The target is a bacterial YCII-related domain-containing protein.

Target sequence: MPVYVITYEHPNEAGWHEHLGPHIDWLRAQLSDGSLLASGPLTDASQKEALLIINAPDRTVLDTLIRKDPYATEGLIENMVVREWDPIFGAFNEHSSMPG

Starting nanobody binder, numbered sequentially along the chain: QVQLVESGGGSVQAGGSLRLSCAASGYTFRIFYAGWFRQAPGKEREGVAALSSSYGSTYYADSVKGRFTVSLDNAKNTVYLQMNSLKPEDTALYYCAAYIIILPPGGQNTLELYWGQGTQVTVSA

Predicted starting complex, target first:
């Protein structure tokens, strides 16, 4: 099952603060069902950025999950980049095409 | 398990100052986001000030901007709210709230919401 690396910016501070709670609820749901592998801020970026690592069957399912994020529904996400990733080494190796 | 304990509430005359403290204690955790909320009798609870530890940014409600300052002392795991130029309309029960990263041995980190018990601030005319 593919692993996706997503980065995005959320420059609207008031909106970020207002919707943080519902956003965390969405993150927890994805953690509980096993689709969210990692989430966190990118602390060295010039803009407020976040990274998500999501395991999903394909890009269509991934896009559906992201559209349910309260940050997405409130229009707070900018400059989103989605890349497919094969974690052949390290802590995420069990999700690789080459586990072991 | 993390516990949040507020202190520093009390009574003050208008124009005065108070500093609220919110100490987090527990086993192996980090503060991700912390803030202060308040609720006056008969009113909805409102966010007052907040701080993101990761981005280092702060947010203030318009009603307190320029008068209140939120800060975090990482060494003490304590969130502060410095309240200056207090007005009678600032009278409320003040709550500390924090999203805290729990770092369990041999498990995945989780992000949990914690609330303090509240501390009363009363500002007389």
């Amino acid at each position: 099952m593919p692993v996706y690396v997503i980065t995005y910016e959320h420059p609207n501070e008031a909106g970020w603060h207002e919707h943080l709670g519902p956003h965390i609820d969405w993150l927890r749901a994805q953690l509980s069902d096993g689709s969210l592998l990692a989430s966190g801020p990118l602390t060295d970026a010039s803009q407020k950025e976040a990274l998500l690592i999501i395991n999903a069957p394909d890009r269509t399912v991934l896009d559906t999950l992201i559209r349910k994020d309260p940050y997405a529904t409130e229009g707070l996400i900018e400059n989103m980049v989605v890349r497919e990733w094969d974690p052949i080494f390290g802590a995420f190796n069990e999700h690789s095409s080459m586990p072991g | 398990q993390v516990q949040l304990v507020e202190s520093g509430g009390g009574s003050v005359q208008a124009g005065g100052s108070l500093r609220l403290s919110c100490a987090a204690s527990g086993y192996t955790f980090r503060i991700f986001y912390a803030g202060w909320f308040r609720q006056a009798p008969g009113k909805e609870r409102e966010g007052v000030a907040a701080l993101s530890s990761s981005y280092g940014s702060t947010y203030y409600a318009d009603s307190v901007k320029g008068r209140f300052t939120v800060s975090l002392d990482n060494a003490k795991n304590t969130v502060y709210l410095q309240m200056n130029s207090l007005k009678p309309e600032d009278t409320a029960l003040y709550y500390c709230a924090a999203y805290i990263i729990i770092l369990p041995p041999g498990g995945q980190n989780t992000l949990e919401l914690y609330w303090g018990q509240g501390t009363q601030v009363t500002v007389s005319a």

All structures and outcomes here are predictions drawn from a modeled interface, not measurements.

Q: What does p.Tyr59Met, in the binder's CDR2 loop, do to the starting design?

A: The change is predicted to be advantageous, giving a new best design so far. Methionine rests against target Ala14 and His17, just as tyrosine did. A slimmer, flexible side chain may fit this helical surface more easily, though the unchanged partners leave the reason open.

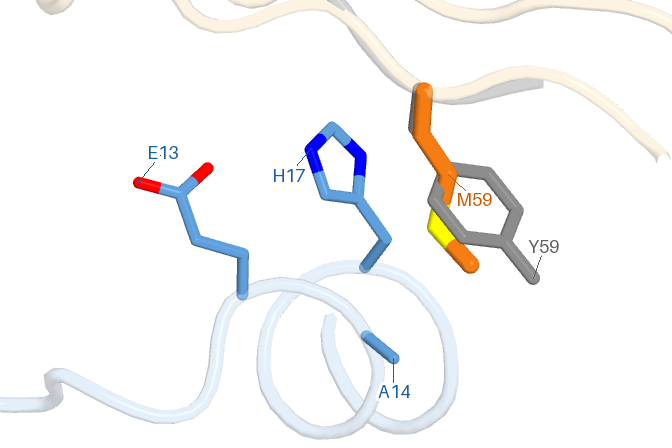
Binder p.Tyr59Met is shown with the old side chain gray, the new one orange, and target Glu13, Ala14 and His17 blue. The close-ups each come from a single predicted structure, whose polar contacts are dashed; the text follows the consensus of the predictions, so the two can differ.

Q: How does the binder fare with p.Phe32Leu and p.Tyr33Phe in CDR1, plus p.Ser57Thr in CDR2?

A: It ranks far lower, and the changes are dropped. Binder Phe32 had touched target Leu20, while binder Tyr33 and Ser57 both hydrogen-bonded to target His17. Phenylalanine lacks tyrosine's hydroxyl, which may matter, but the variant has no reliable modeled placement and this step cannot separate the three changes.

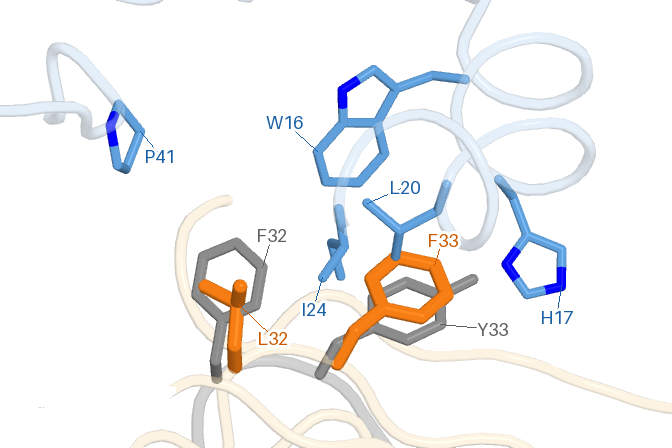
Binder p.Tyr33Phe and p.Phe32Leu appear with target Trp16, His17 and Leu20.

Q: What follows from p.Ser52Asp alone, in CDR2?

A: It is predicted to be severely damaging and is not kept. Binder Ser52 lay against target Trp16, and with aspartate the complex cannot be modeled with confidence. A charge beside that ring may be hard to accommodate in the loop as it stands.

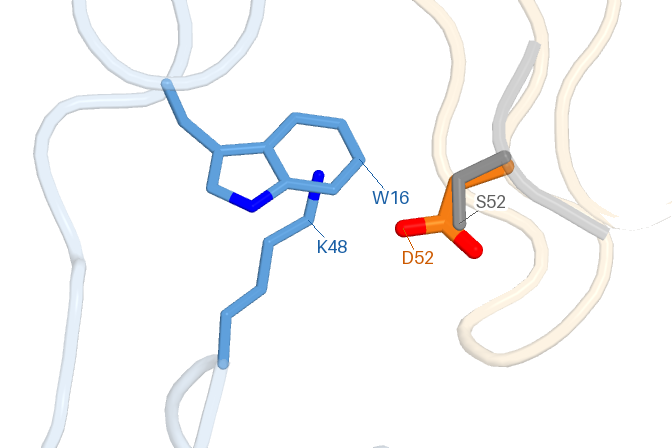
Binder p.Ser52Asp is drawn with target Trp16 and Lys48.

Q: What if p.Ser52Val and p.Met59Lys are combined with p.Asn109Tyr in CDR3?

A: The set is computed to be highly unfavorable and is discarded. Beforehand, binder Ser52 met target Trp16, binder Met59 covered target Ala14 and His17, and binder Asn109 grazed target Leu31. Branching, charge and bulk arrive together, and without a dependable structure none can be singled out.

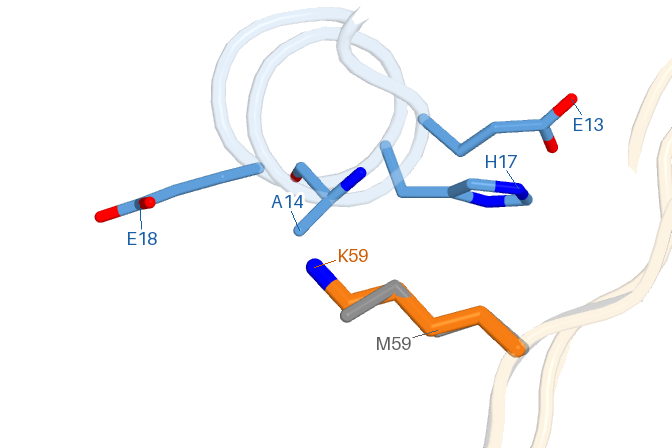
Binder p.Met59Lys is laid onto the earlier design's pose, beside target Glu13, Ala14, His17 and Glu18.

Q: Where does p.Tyr55Val, in CDR2, leave the design?

A: It ranks lower, so tyrosine stays. Binder Tyr55 nestled among target His10, Trp16, Pro41 and Lys48, hydrogen-bonding to target His10 and the Glu49 backbone. The variant's placement is uncertain, but valine's side chain cannot form those bonds and is probably too short to span the site.

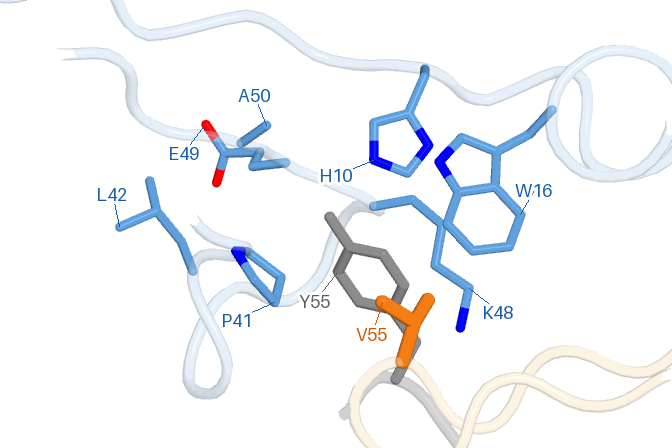
Binder p.Tyr55Val is shown among target His10, Trp16, Pro41, Lys48 and Glu49.

Q: What is the effect of p.Pro105Arg in CDR3?

A: It is predicted to be tolerated, ranking about the same, and is not adopted. Neither proline nor arginine keeps a steady contact with the target, which plausibly explains why such different chemistry matters so little.

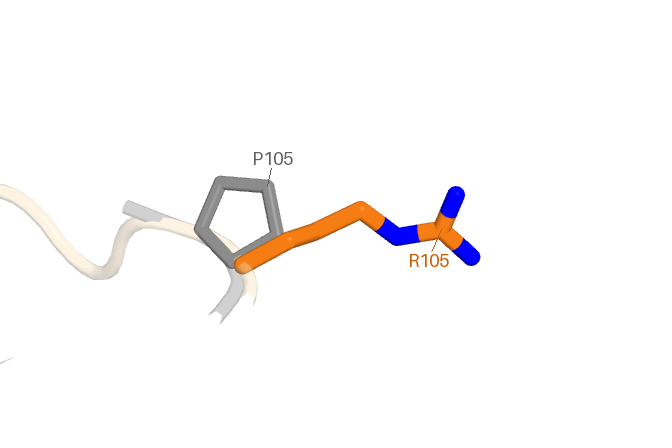
Binder p.Pro105Arg is shown with no target residue near enough to draw.

Q: How does p.Asn109Ile, in the same loop, compare?

A: The change is computed to be unfavorable and is set aside. Binder Asn109 only brushed target Leu31, and the isoleucine variant yields no trustworthy arrangement of the complex. So faint a contact does not explain the result.

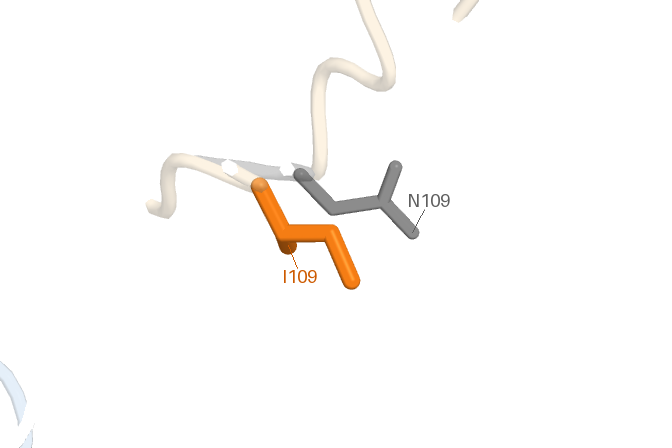
Binder p.Asn109Ile appears without target residues, none being close enough to draw.

Q: What happens when CDR2 takes p.Ser52Asp, p.Ser54Val and p.Tyr55Trp together?

A: The design ranks higher, and all three changes are carried forward. Binder Asp52 still meets target Trp16, and binder Val54 reaches target Thr43 as well as Pro41. Binder Trp55 gives up tyrosine's hydrogen bonds but retains contact with target His10, Trp16, Pro41 and Lys48.

Added nonpolar surface may outweigh the lost bonds, though no single change can be credited. Aspartate alone ranked far lower, so its effect appears to depend on its neighbors.

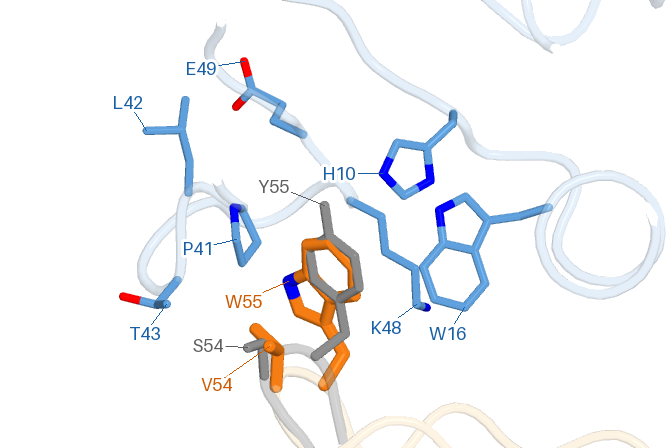
Binder p.Tyr55Trp and p.Ser54Val are drawn with target His10, Trp16, Pro41, Thr43 and Lys48.

Q: What does p.Phe32Leu do by itself?

A: It is predicted to be damaging, and Phe32 is retained. Leucine fails to hold the ring's contact with target Leu20, and binder Trp55 also loses touch with target Trp16. The larger side chain may both reach the helix and steady the packing nearby.

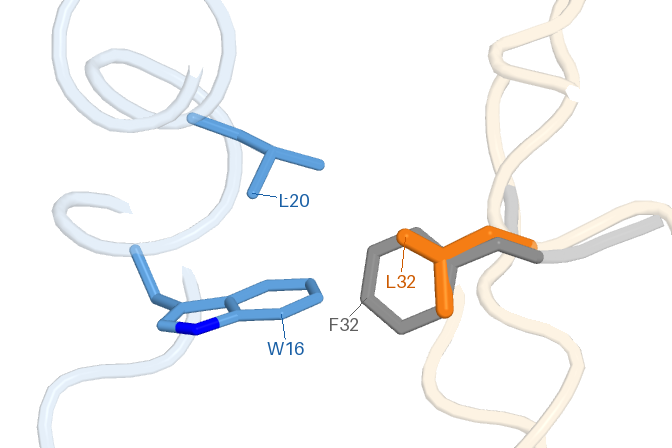
Binder p.Phe32Leu appears beside target Trp16 and Leu20.

Q: How does a step pairing p.Met59Thr with p.Glu112Trp, in CDR3, turn out?

A: The pair is predicted to be tolerated, with about the same rank, and the best design so far stands. Binder Thr59 keeps target His17 but loses Ala14. Binder Trp112 leans on target Arg28, where glutamate formed a salt bridge. Aromatic packing against arginine may substitute for charge pairing, or the two changes may offset each other.

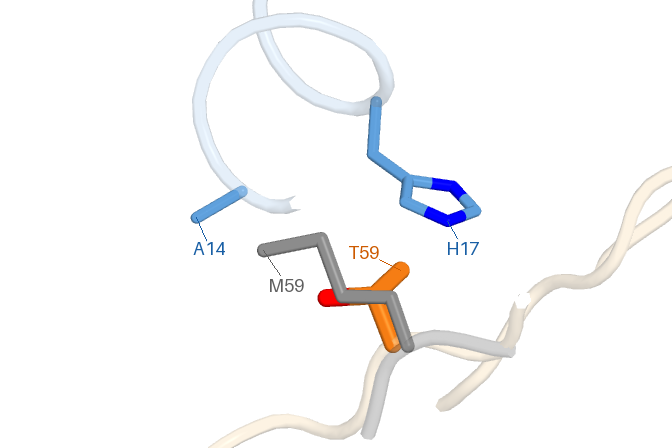
Binder p.Met59Thr is shown with target Ala14 and His17.

Q: What comes of p.Phe32Tyr together with p.Trp55Tyr?

A: This step is computed to be unfavorable, and neither change is kept. Binder Tyr32 only skims target Trp16 and Leu20. Binder Tyr55 keeps target Pro41 and Lys48 and bonds to the target backbone at Leu42 and Glu49, but leaves His10 and Trp16. Binder Asp52 gains a salt bridge to target Lys48. The new polar contacts apparently do not repay the lost packing.

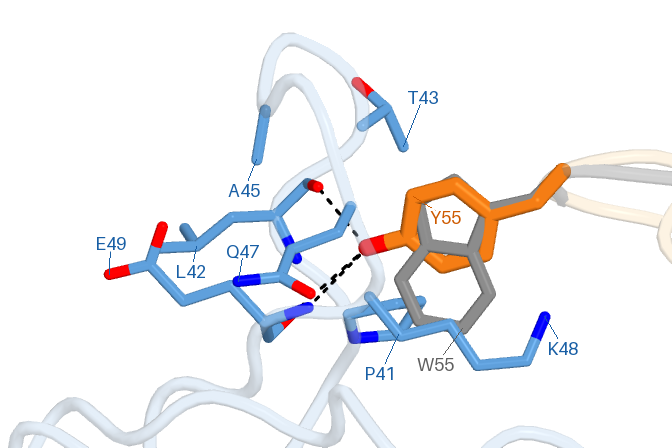
Binder p.Trp55Tyr is drawn with target Pro41, Leu42, Lys48 and Glu49.

Q: What is the result of p.Tyr33Phe on its own?

A: The design ranks far lower, so Tyr33 remains. The ring still lies against target Trp16, His17 and Leu20, but its hydrogen bond to His17 disappears, as does one from binder Ser57. Since only a hydroxyl is removed, the polar network around target His17 is the likely cause.

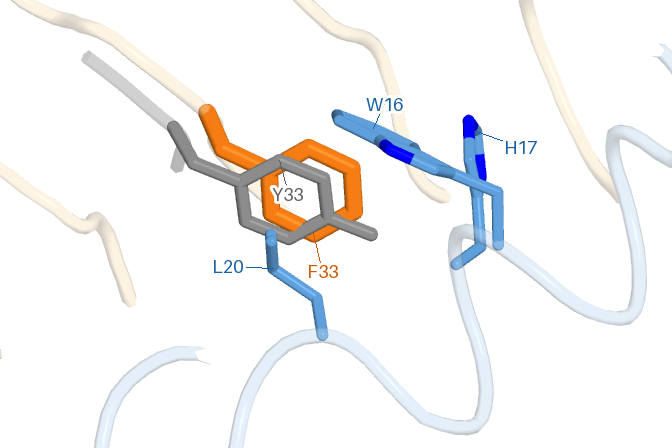
Binder p.Tyr33Phe appears with target Trp16, His17 and Leu20.

Q: How does the design respond to p.Leu111Ser in CDR3?

A: The change is predicted to be strongly damaging and is rejected. The binder's backbone hydrogen bond to target Arg28 survives, but leucine's contact with target Ile24 is gone. Small, polar serine presumably leaves that hydrophobic spot uncovered.

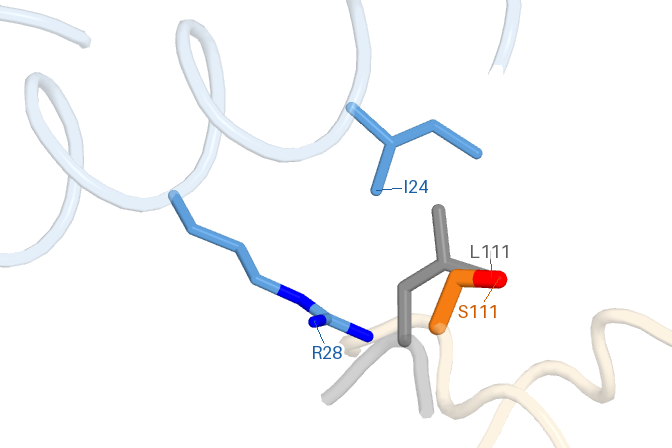
Binder p.Leu111Ser is shown beside target Ile24 and Arg28.

Q: What do p.Asn109Ser and p.Glu112Asp do together in CDR3?

A: They are computed to be favorable and join the best design so far. Binder Asp112 preserves the salt bridge to target Arg28, and binder Ser109 grazes target Leu31, where asparagine by now had no steady contact. Elsewhere, binder Phe32 gains target Trp16 and binder Gln108 settles against target Leu31. Shorter side chains may let the loop sit closer, though their separate contributions are unknown.

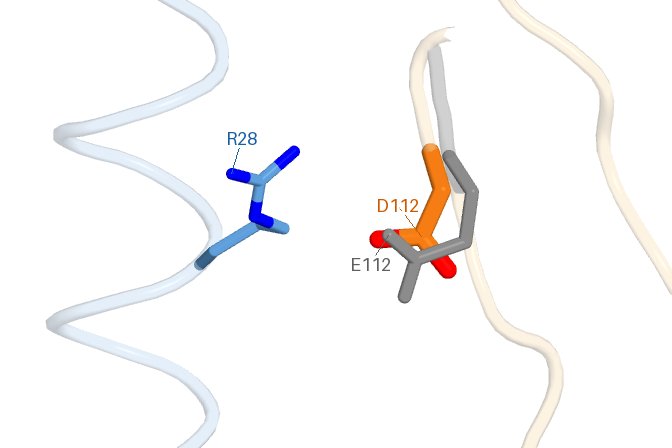
Binder p.Glu112Asp is drawn with target Arg28.

Q: Where do p.Ala50Pro and p.Val54Phe in CDR2, with p.Asp112Ser, place the design?

A: It ranks far lower, and the set is dropped. Binder Pro50 presses on target His17, which alanine scarcely reached, and binder Phe54 contacts target Trp16 in addition to Pro41. However, binder Ser112 cannot form the salt bridge to target Arg28, binder Phe32 loses target Trp16, and binder Ser57 loses its backbone bond to target His17. Lost charge pairing, crowding or proline's rigid backbone could each contribute.

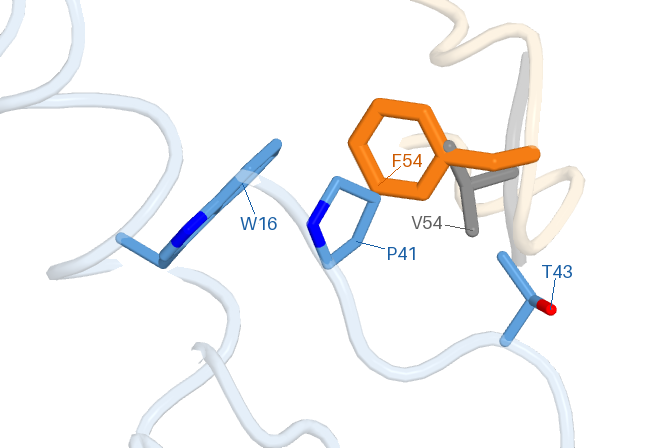
Binder p.Val54Phe appears with target Trp16, Pro41 and Thr43.

Q: What if p.Trp55Tyr and p.Met59Tyr bring back two starting residues?

A: The pair is predicted to be damaging and is not kept. Binder Tyr55 again trades target His10 and Trp16 for backbone bonds at target Leu42 and Glu49, while binder Tyr59 holds target His17 without Ala14. Binder Asp52 and Ser57 gain polar links to target Lys48, but Ser57 loses its backbone bond to target His17. Contact around the helix seems more valuable than these additions.

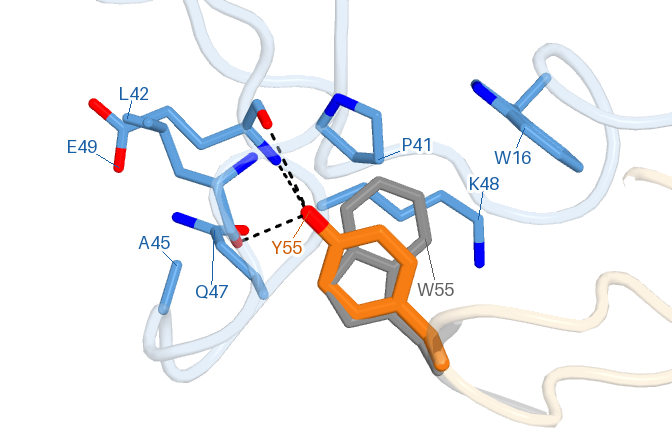
Binder p.Trp55Tyr is shown with target Trp16, Pro41, Leu42, Lys48 and Glu49.

Q: How do p.Trp55Tyr and p.Met59Tyr fare alongside p.Gln108Arg in CDR3?

A: The trio is computed to be unfavorable and is discarded. The CDR2 contacts shift as in the previous step. In addition, binder Arg108 hardly reaches target Leu31, where glutamine had rested, and binder Phe32 loses target Trp16. A charge may suit leucine poorly, but the two tyrosines rank lower even without it.

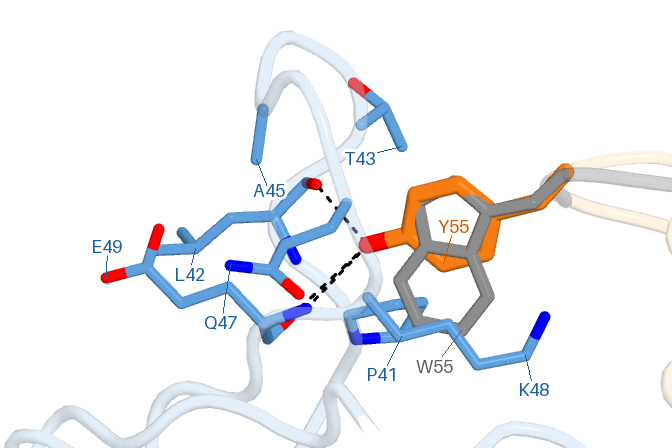
Binder p.Trp55Tyr appears among target Pro41, Leu42, Thr43, Lys48 and Glu49.

Q: What is the outcome of p.Tyr33Asp in CDR1?

A: It is predicted to be severely damaging, and tyrosine stays. Aspartate still hydrogen-bonds to target His17 and touches Leu20, but the ring's packing against target Trp16 and His17 is lost. Binder Tyr99 gains target Leu20, while binder Gln108 loses target Leu31. Taken with p.Tyr33Phe, this suggests that the position needs both the ring and the hydrogen bond.

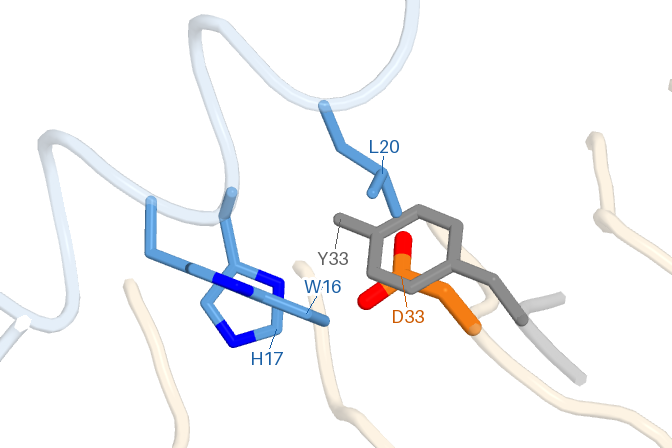
Binder p.Tyr33Asp is drawn with target Trp16, His17 and Leu20.

Q: What results from p.Ala50Asn and p.Val54Ala, combined with p.Tyr99Ile in CDR3?

A: The design ranks far lower, and none of the changes is kept. Previously, binder Ala50 brushed target His17, binder Val54 met target Pro41, and binder Tyr99 lay over target Gly21 and Ile24. Glycine leaves room on a helix that a flat ring may fill better than isoleucine, but with three changes and no reliable structure the cause is unresolved.

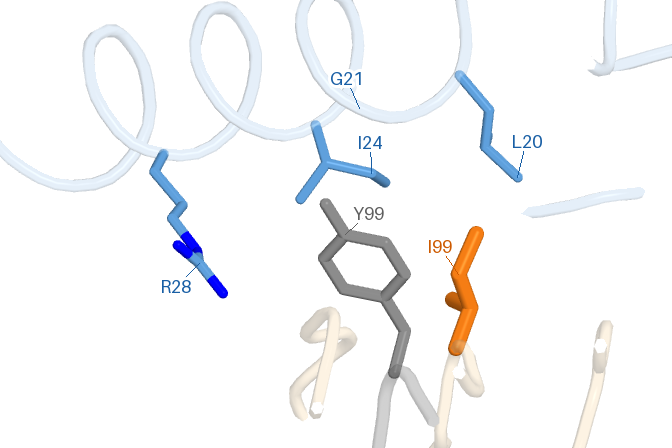
Binder p.Tyr99Ile is shown with target Leu20, Gly21, Ile24 and Arg28.

The best design overall ranks far higher than the start, and its predicted interface is moderately confident. It carries p.Ser52Asp, p.Ser54Val, p.Tyr55Trp, p.Tyr59Met, p.Asn109Ser and p.Glu112Asp.

Final sequence: QVQLVESGGGSVQAGGSLRLSCAASGYTFRIFYAGWFRQAPGKEREGVAALDSVWGSTMYADSVKGRFTVSLDNAKNTVYLQMNSLKPEDTALYYCAAYIIILPPGGQSTLDLYWGQGTQVTVSA

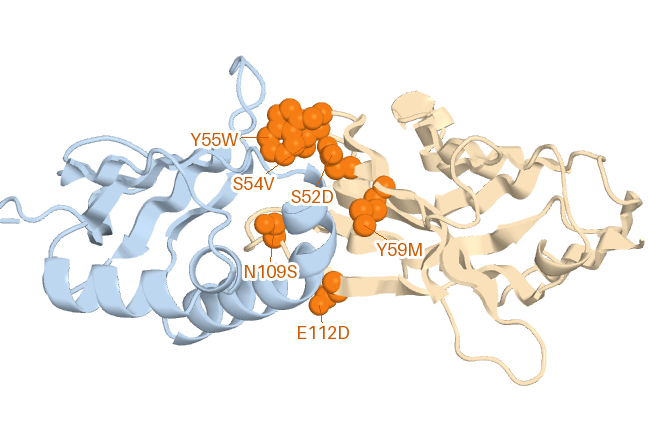
The whole final complex has the target in pale blue and the binder in pale orange, with side chains that differ from the start as orange spheres.

Against this target, the predictions favor a binder that covers the helical surface from Trp16 to Leu31 while hydrogen-bonding to His17. Single changes give the clearest evidence: binder position 33 calls for tyrosine's ring and hydroxyl, position 111 for a hydrophobic side chain such as leucine against target Ile24, and position 32 for phenylalanine against target Leu20. Flexible methionine suits binder position 59, beside target Ala14 and His17.

With less certainty, because the changes came in groups, the predictions favor tryptophan at binder position 55, accompanied by Asp52 and Val54, spanning target His10, Trp16, Pro41 and Lys48. They also favor a short acidic side chain at binder position 112, facing target Arg28, in company with binder Ser109. Binder Ser57 supplies hydrogen bonds to target Glu13 and His17, binder Tyr99 covers target Gly21 and Ile24, and binder Gln108 meets target Leu31, though none of these three is tested alone.

The predictions argue against shrinking the main aromatic and hydrophobic side chains, breaking the bonds to target His17, introducing binder Asp52 without its accompanying changes, and trading packing on target His10 and Trp16 for extra polar contacts around target Lys48.